The surface this antibody covers is a patchwork of helices and loops on the UbiC transcription regulator-associated domain-containing protein from Clostridia. The helices present a cluster of hydrophobic side chains and some glutamines, with acidic residues to either side.

The target's sequence is: MEREVQMRHMFEELTGYESRDVKLKMDGYPASPMQIVQAHMLREETVYMRDYILDERGNVKELCFHRVTNK

The binder is an antibody Fv, and its heavy and light chains start as: VH: QVQLVQSGAEVKKPGASVKVSCKAFGYTFTLNDIHWVRQAPGQGLEWVGWIFPNTGSTNYAQKFQGRVTMTRDTSISTAYMELSRLRSDDTAVYYCARVSDFKPGLDIWGQGTMVTVSS VL: DIQMTQSPSSVSASVGDRVTIACRASESVEKFLNWYQQRPGKAPQLLIYAASNLASGVPSRFSGSGSGTDFTLTINSLQPEDFATYYCQQLYGIGATFGGGTKLEIK

Numbering runs sequentially along each chain, without a standard antibody scheme. Antibody residues are marked heavy or light, and all others belong to the target. Every structure here is computed, so each verdict on binding is a prediction from a modelled interface, never a measurement.

At the start, the heavy chain meets target Phe11, Glu18 and much of the stretch from Pro30 to Gln38. The light chain reaches target Tyr29 and the loop from Arg43 to Thr46. Each step below is made on the working design, meaning the best variant so far, and is compared with it.

How does heavy Asp33 to Asn rate as a change to binding? Very harmful, the prediction says. The aspartate, in CDR-H1, hydrogen bonds to target Ser32 and Gln35. Asparagine has nearly the same shape but no charge, and with it the antibody cannot be placed reliably on the target. That suggests the carboxylate matters, though there are no new contacts to inspect.

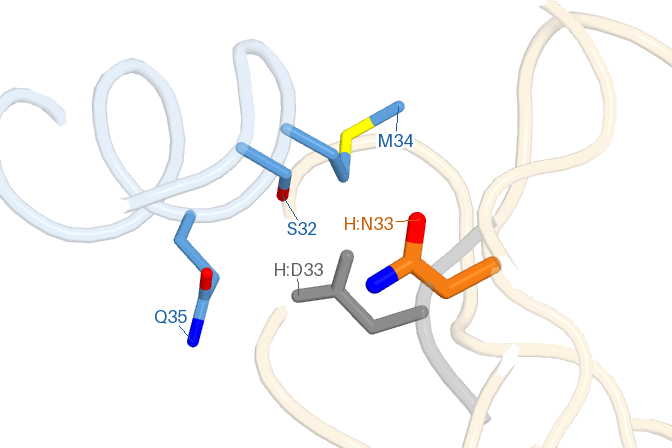
Heavy Asp33 to Asn, with the old side chain in gray, the new one in orange, and target Ser32, Met34 and Gln35 in blue. Only one of the repeated predictions is pictured each time, with dashes for its possible hydrogen bonds; the discussion ignores those that don't recur across predictions.

Does heavy Asn32 to Met improve on the working design? No, predicted binding is on a par. This CDR-H1 residue only grazes target Met34, and the longer, greasier methionine does no more. The asparagine stays.

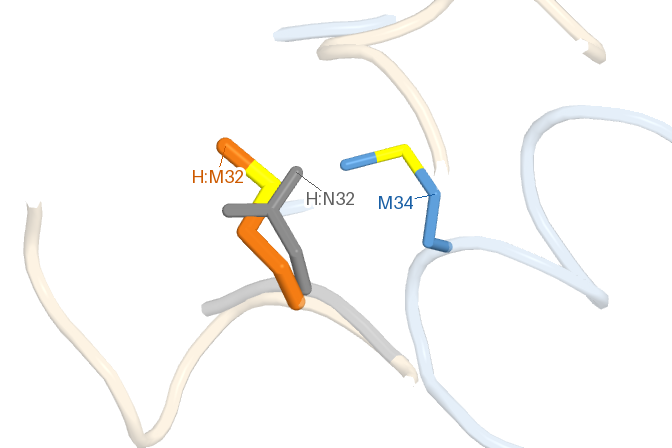
Heavy Asn32 to Met beside target Met34.

Does heavy Thr55 to Asp compromise binding? Yes, predicted binding falls sharply. The threonine, in CDR-H2, rests against target Glu18, whereas the aspartate variant yields no trustworthy model of the complex. Repulsion between neighbouring carboxylates is a plausible cause.

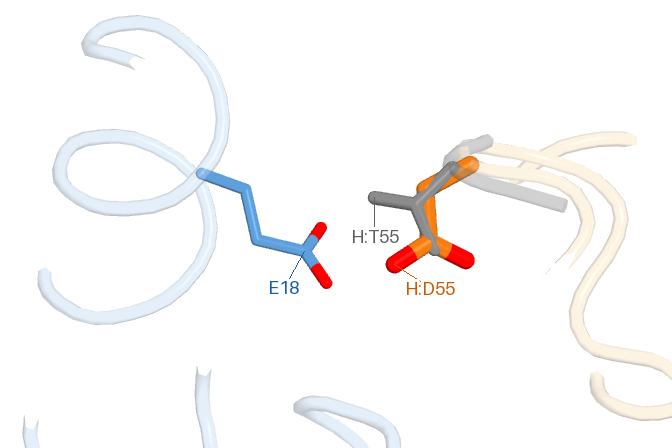
Heavy Thr55 to Asp beside target Glu18.

Would you expect heavy Asp101 to Leu, together with light Ile94 to Asn, to destabilise the complex? No, the complex is predicted to be more stable, and both mutations enter the working design. In CDR-H3, the aspartate hardly reaches target Met34. Leucine nestles against target Met7, Phe11, Met34 and Val37, and its backbone hydrogen bonds to Gln38. Next door, heavy Phe102 gives up its contacts with target Phe11 and Met34, and heavy Asn54 loses a hydrogen bond to Glu18.

Light position 94, in CDR-L3, touches target Tyr29 before and after. Swapping a charge for a hydrocarbon beside a hydrophobic patch looks like the better explanation, but neither mutation is tested alone.

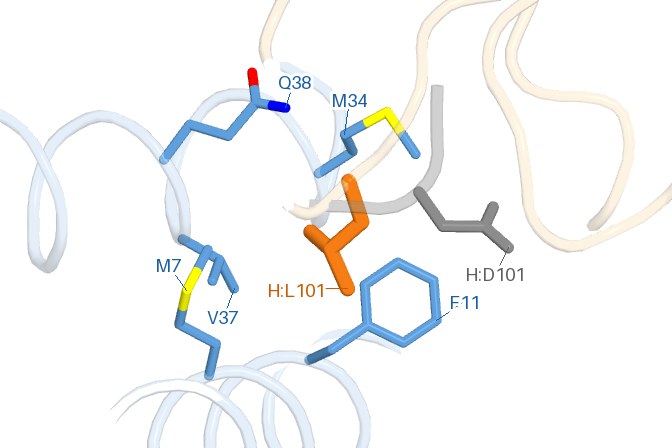
Heavy Asp101 to Leu with target Met7, Phe11, Met34, Val37 and Gln38.

What is the expected outcome of heavy Thr55 to Tyr? Probably improved binding, so the tyrosine is carried forward. It keeps the threonine's contact with target Glu18 and adds a hydrogen bond to Asp21. A long, neutral side chain tipped with a hydrogen bond donor seems to suit this acidic area, where aspartate fares so poorly.

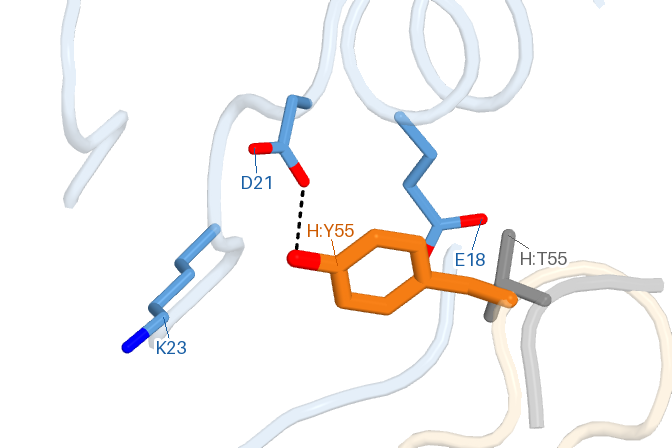
Heavy Thr55 to Tyr with target Glu18, Asp21 and Lys23.

Could heavy Leu31 to Ser boost binding? No, it is predicted to stay level. The CDR-H1 leucine leans on target Phe11, while the small, polar serine only brushes Phe11 and Met34. That packing appears to be worth little, but with nothing gained the working design keeps leucine.

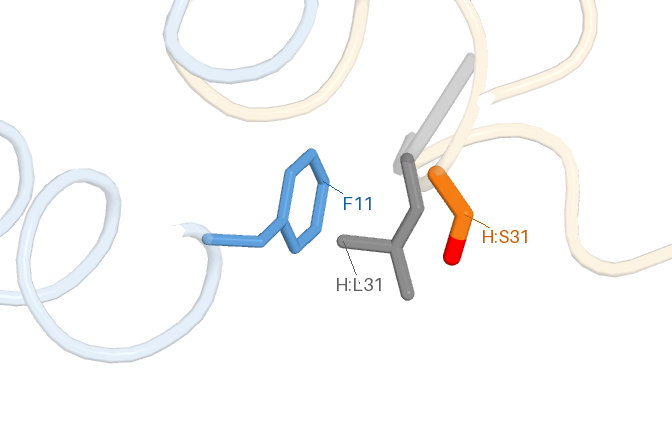
Heavy Leu31 to Ser beside target Phe11.

How should we rate light Asn94 to Leu? Most likely neutral for predicted binding. The asparagine touches target Tyr29, and leucine extends this to Met26, Ala31 and Gln35, with a backbone hydrogen bond to Gln35 as well. Meanwhile, heavy Asp33 loses its own hydrogen bond to that glutamine. Gains and losses may cancel, so a busier interface need not be a better one. The mutation is left behind.

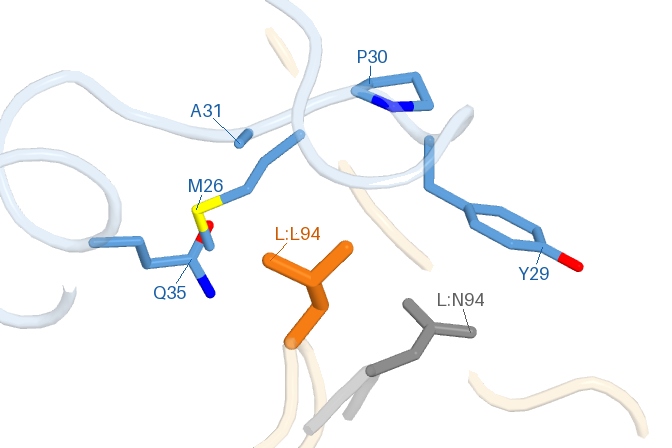
Light Asn94 to Leu with target Met26, Tyr29, Pro30, Ala31 and Gln35.

Does the version with light Tyr92 to Trp and light Gly95 to Phe bind better than the working design? Yes, predicted binding improves greatly, and both CDR-L3 mutations are kept. The tyrosine packs against target Arg43 and hydrogen bonds to it through its backbone. The larger tryptophan lies against target Thr46 and Arg67 instead, and the backbone hydrogen bond moves to Arg67. Where glycine has no lasting contact, phenylalanine meets target Tyr29.

Elsewhere, heavy Pro104 gains contact with target Gln38, and heavy Asp33 loses its hydrogen bond to Gln35. Aromatic rings generally pack well against arginine and tyrosine, which may explain the gain, although the credit cannot be divided between the two mutations.

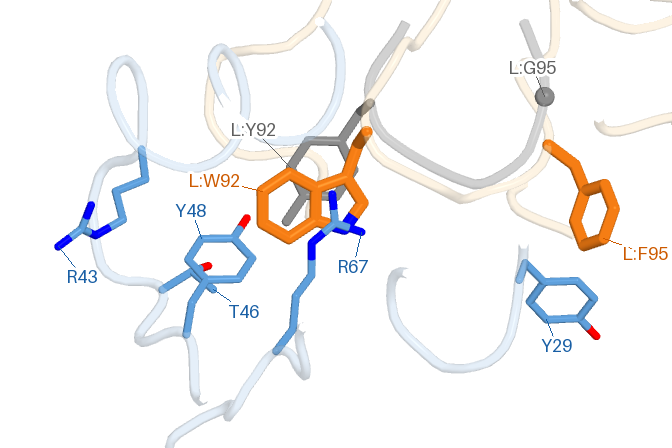
Light Tyr92 to Trp and light Gly95 to Phe with target Tyr29, Arg43, Thr46, Tyr48 and Arg67.

Is binding compromised by heavy Asp33 to Val? Yes, severely, according to the prediction. In the working design, the aspartate hydrogen bonds to target Ser32 and sits against Met34. Valine's side chain offers neither a charge nor a hydrogen bond, which may be why no dependable bound arrangement emerges.

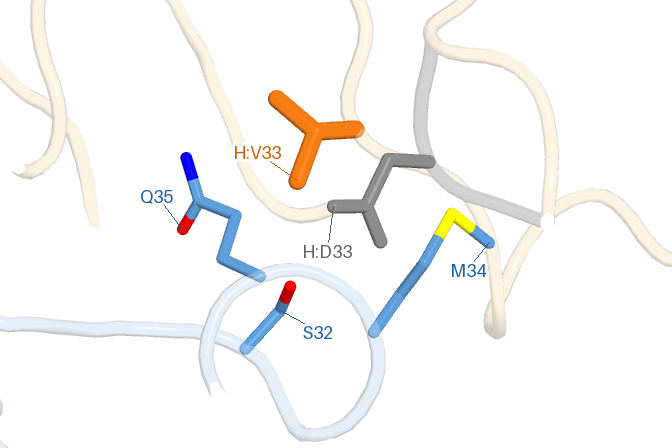
Heavy Asp33 to Val with target Ser32, Met34 and Gln35.

Would heavy Ser57 to Thr destabilise the complex? No, its predicted stability stays about the same. The CDR-H2 serine skims target Glu18, and threonine's extra methyl group adds only glancing contact with Pro30 and Ala31. Heavy Trp50 loses touch with target Gln35 at no evident cost. Serine remains in place.

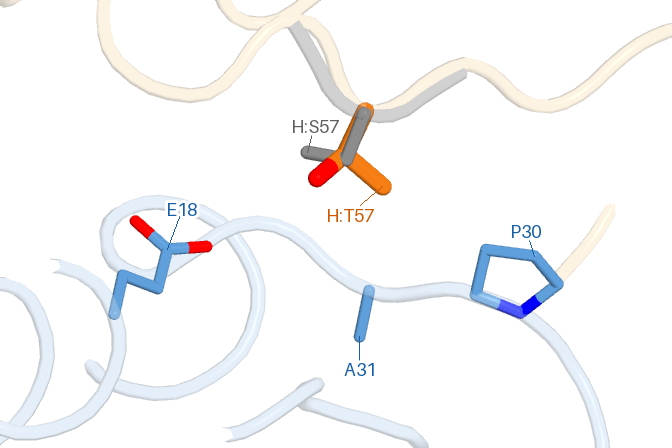
Heavy Ser57 to Thr with target Glu18, Pro30 and Ala31.

What should we expect from heavy Tyr55 to His combined with light Phe95 to Trp? Much weaker predicted binding. The shorter histidine still touches target Glu18 and hydrogen bonds to its backbone, but it loses the tyrosine's packing and hydrogen bond with Asp21. Tryptophan contacts target Tyr29 as phenylalanine does, while heavy Pro104 parts from Gln38. The lost reach, the added bulk or both could be responsible, and neither mutation is kept.

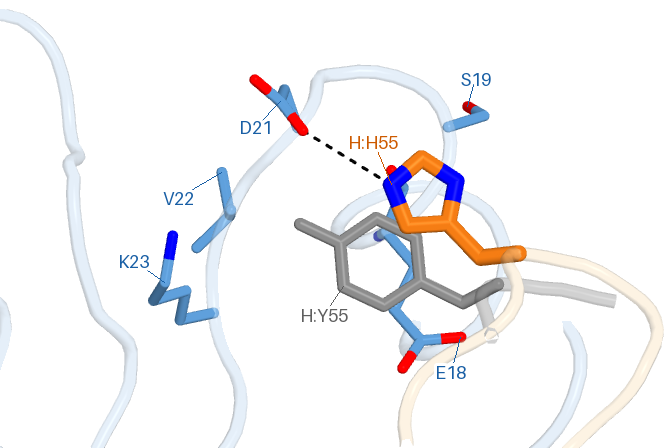
Heavy Tyr55 to His with target Glu18, Ser19, Asp21, Val22 and Lys23.

Could heavy Asp33 to Asn boost binding in the current working design? No, it is predicted to reduce binding greatly. This time there is a model to inspect, and asparagine keeps both the hydrogen bond to target Ser32 and the contact with Met34. These local contacts do not explain the drop. Farther off, heavy Pro104 loses target Gln38, and light Glu30 loses a hydrogen bond to the backbone of Thr46. The aspartate's charge may help seat the whole antibody.

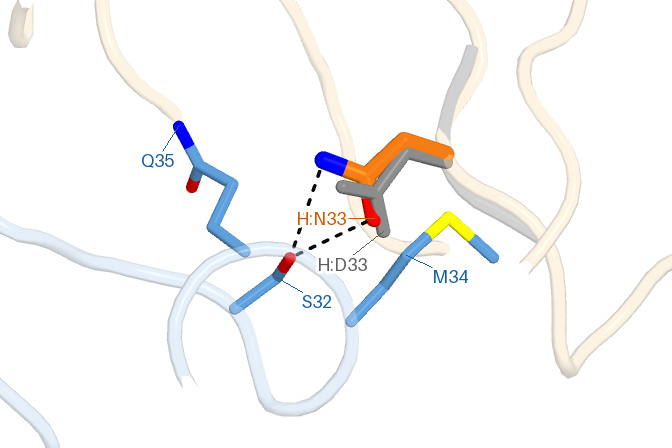
Heavy Asp33 to Asn among target Ser32, Met34 and Gln35.

Is heavy Leu31 to Phe beneficial, harmful or neutral? Neutral, by the prediction, so leucine stays. Both side chains rest on target Phe11. With serine, leucine and phenylalanine all faring alike, this position appears tolerant of both size and polarity.

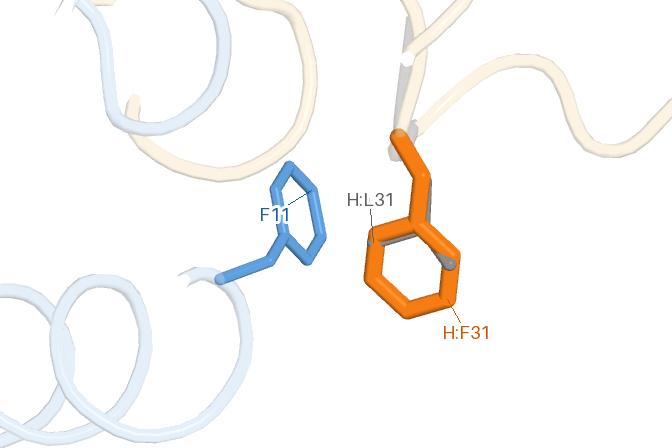
Heavy Leu31 to Phe beside target Phe11.

Does pairing heavy Tyr55 to Ser with light Glu30 to Ser improve on the working design? No, predicted binding declines. Heavy Ser55 hydrogen bonds to target Glu18 but falls short of Asp21. In CDR-L1, light Glu30 hydrogen bonds to the backbone of target Glu44, Glu45 and Thr46, and to the Thr46 side chain, whereas serine merely grazes Arg43 and Glu44. Light Lys31 and light Ser67 also lose their contacts with target Glu44.

Removing a negative charge near target Glu44 might sound helpful, but any relief seems outweighed by the lost contacts. Which serine costs more is unresolved.

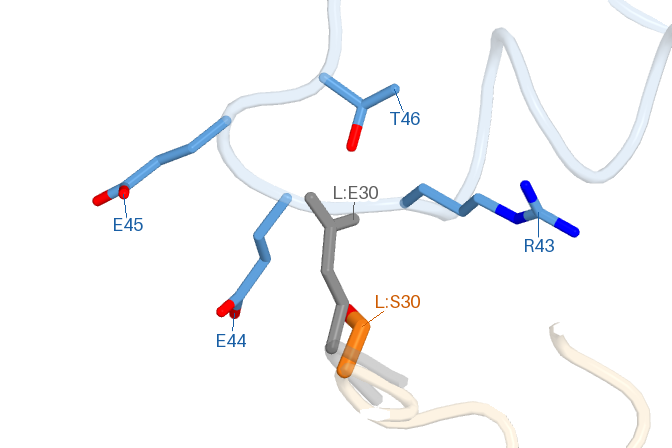
Light Glu30 to Ser with target Arg43, Glu44, Glu45 and Thr46.

Do heavy Asp33 to Leu and heavy Val99 to Asp together compromise binding? Yes, the predicted loss is large. Leucine keeps the contact with target Met34 but drops the hydrogen bond to Ser32. In CDR-H3, the new aspartate trades valine's packing against target Met34 for a hydrogen bond to Gln38. Heavy Tyr55 also loses its bond to target Asp21. Either mutation may contribute, but an aspartate at heavy 99 evidently does not make up for the one removed from heavy 33.

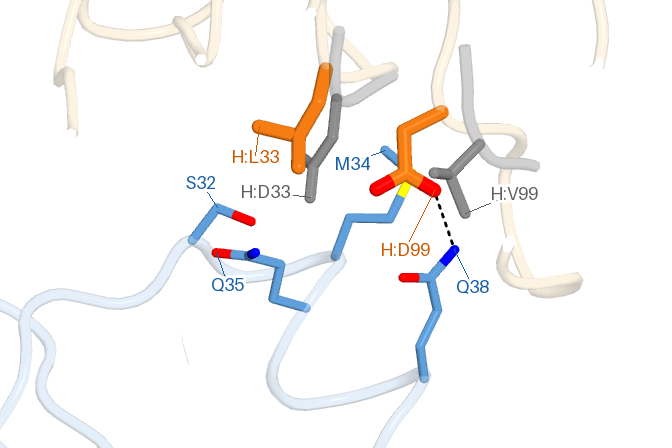
Heavy Asp33 to Leu and heavy Val99 to Asp with target Ser32, Met34, Gln35 and Gln38.

Would you expect heavy Phe52 to Ser to destabilise the complex? Yes, it is predicted to be far less stable. This CDR-H2 ring spans target Phe11, Thr15, Glu18, Ser32 and Pro33, and serine makes only faint contact with the last three. The hydrogen bond from heavy Tyr55 to target Asp21 disappears too. The ring probably fills a space that a small polar side chain leaves open.

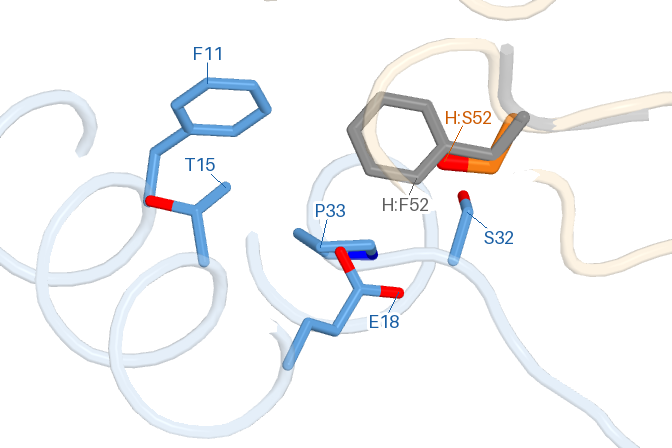
Heavy Phe52 to Ser with target Phe11, Thr15, Glu18, Ser32 and Pro33.

What is the likely outcome of heavy Trp50 to Gln plus heavy Phe102 to Leu? Greatly diminished binding is predicted. The CDR-H2 tryptophan covers target Pro30, Ala31, Ser32 and Gln35, while glutamine scarcely reaches Gln35. Heavy Phe52 also loses contact with target Phe11 and Thr15. In CDR-H3, leucine keeps the phenylalanine's contacts with target Glu4 and Met7. This points toward the missing tryptophan, though a paired change cannot prove it.

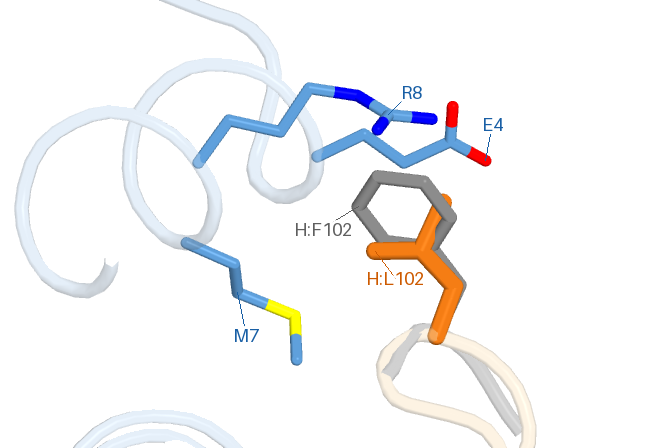
Heavy Phe102 to Leu with target Glu4, Met7 and Arg8.

The best design in the series therefore carries heavy Thr55 to Tyr, heavy Asp101 to Leu, light Tyr92 to Trp, light Ile94 to Asn and light Gly95 to Phe. It is predicted to bind far better than the starting design, and its interface is modelled with confidence.

Its sequences are: VH: QVQLVQSGAEVKKPGASVKVSCKAFGYTFTLNDIHWVRQAPGQGLEWVGWIFPNYGSTNYAQKFQGRVTMTRDTSISTAYMELSRLRSDDTAVYYCARVSLFKPGLDIWGQGTMVTVSS VL: DIQMTQSPSSVSASVGDRVTIACRASESVEKFLNWYQQRPGKAPQLLIYAASNLASGVPSRFSGSGSGTDFTLTINSLQPEDFATYYCQQLWGNFATFGGGTKLEIK

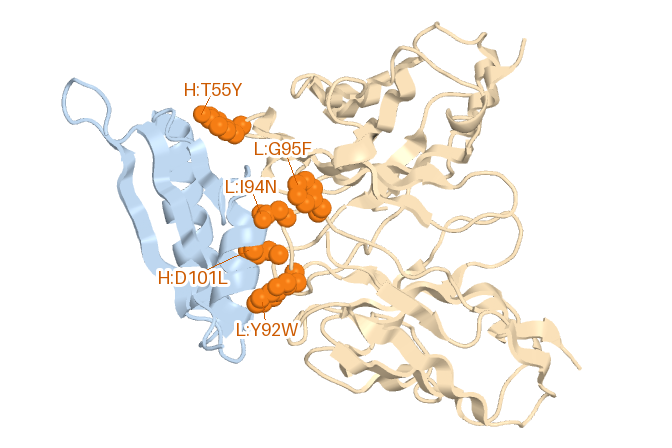
The whole final complex, with the target in pale blue, the antibody in pale orange, and the side chains that differ from the start as orange spheres.

For this target, the predictions favor an aspartate at heavy 33, facing target Ser32, with large aromatic side chains nearby: phenylalanine at heavy 52 and probably tryptophan at heavy 50. At heavy 55 they favor tyrosine, a neutral donor long enough to reach target Asp21. On the evidence of paired mutations, they also favor leucine at heavy 101 against the hydrophobic patch of target Phe11, Met34 and Val37, tryptophan at light 92 against Thr46 and Arg67, and phenylalanine at light 95 against Tyr29. Light Glu30 seems worth keeping for its hydrogen bonds to the target loop from Glu44 to Thr46.

The single mutations at heavy 31, 32 and 57 and at light 94 make little predicted difference. The changes to avoid are replacing heavy Asp33, even with asparagine, shrinking the CDR-H2 aromatics, and putting an acidic side chain at heavy 55, beside target Glu18 and Asp21.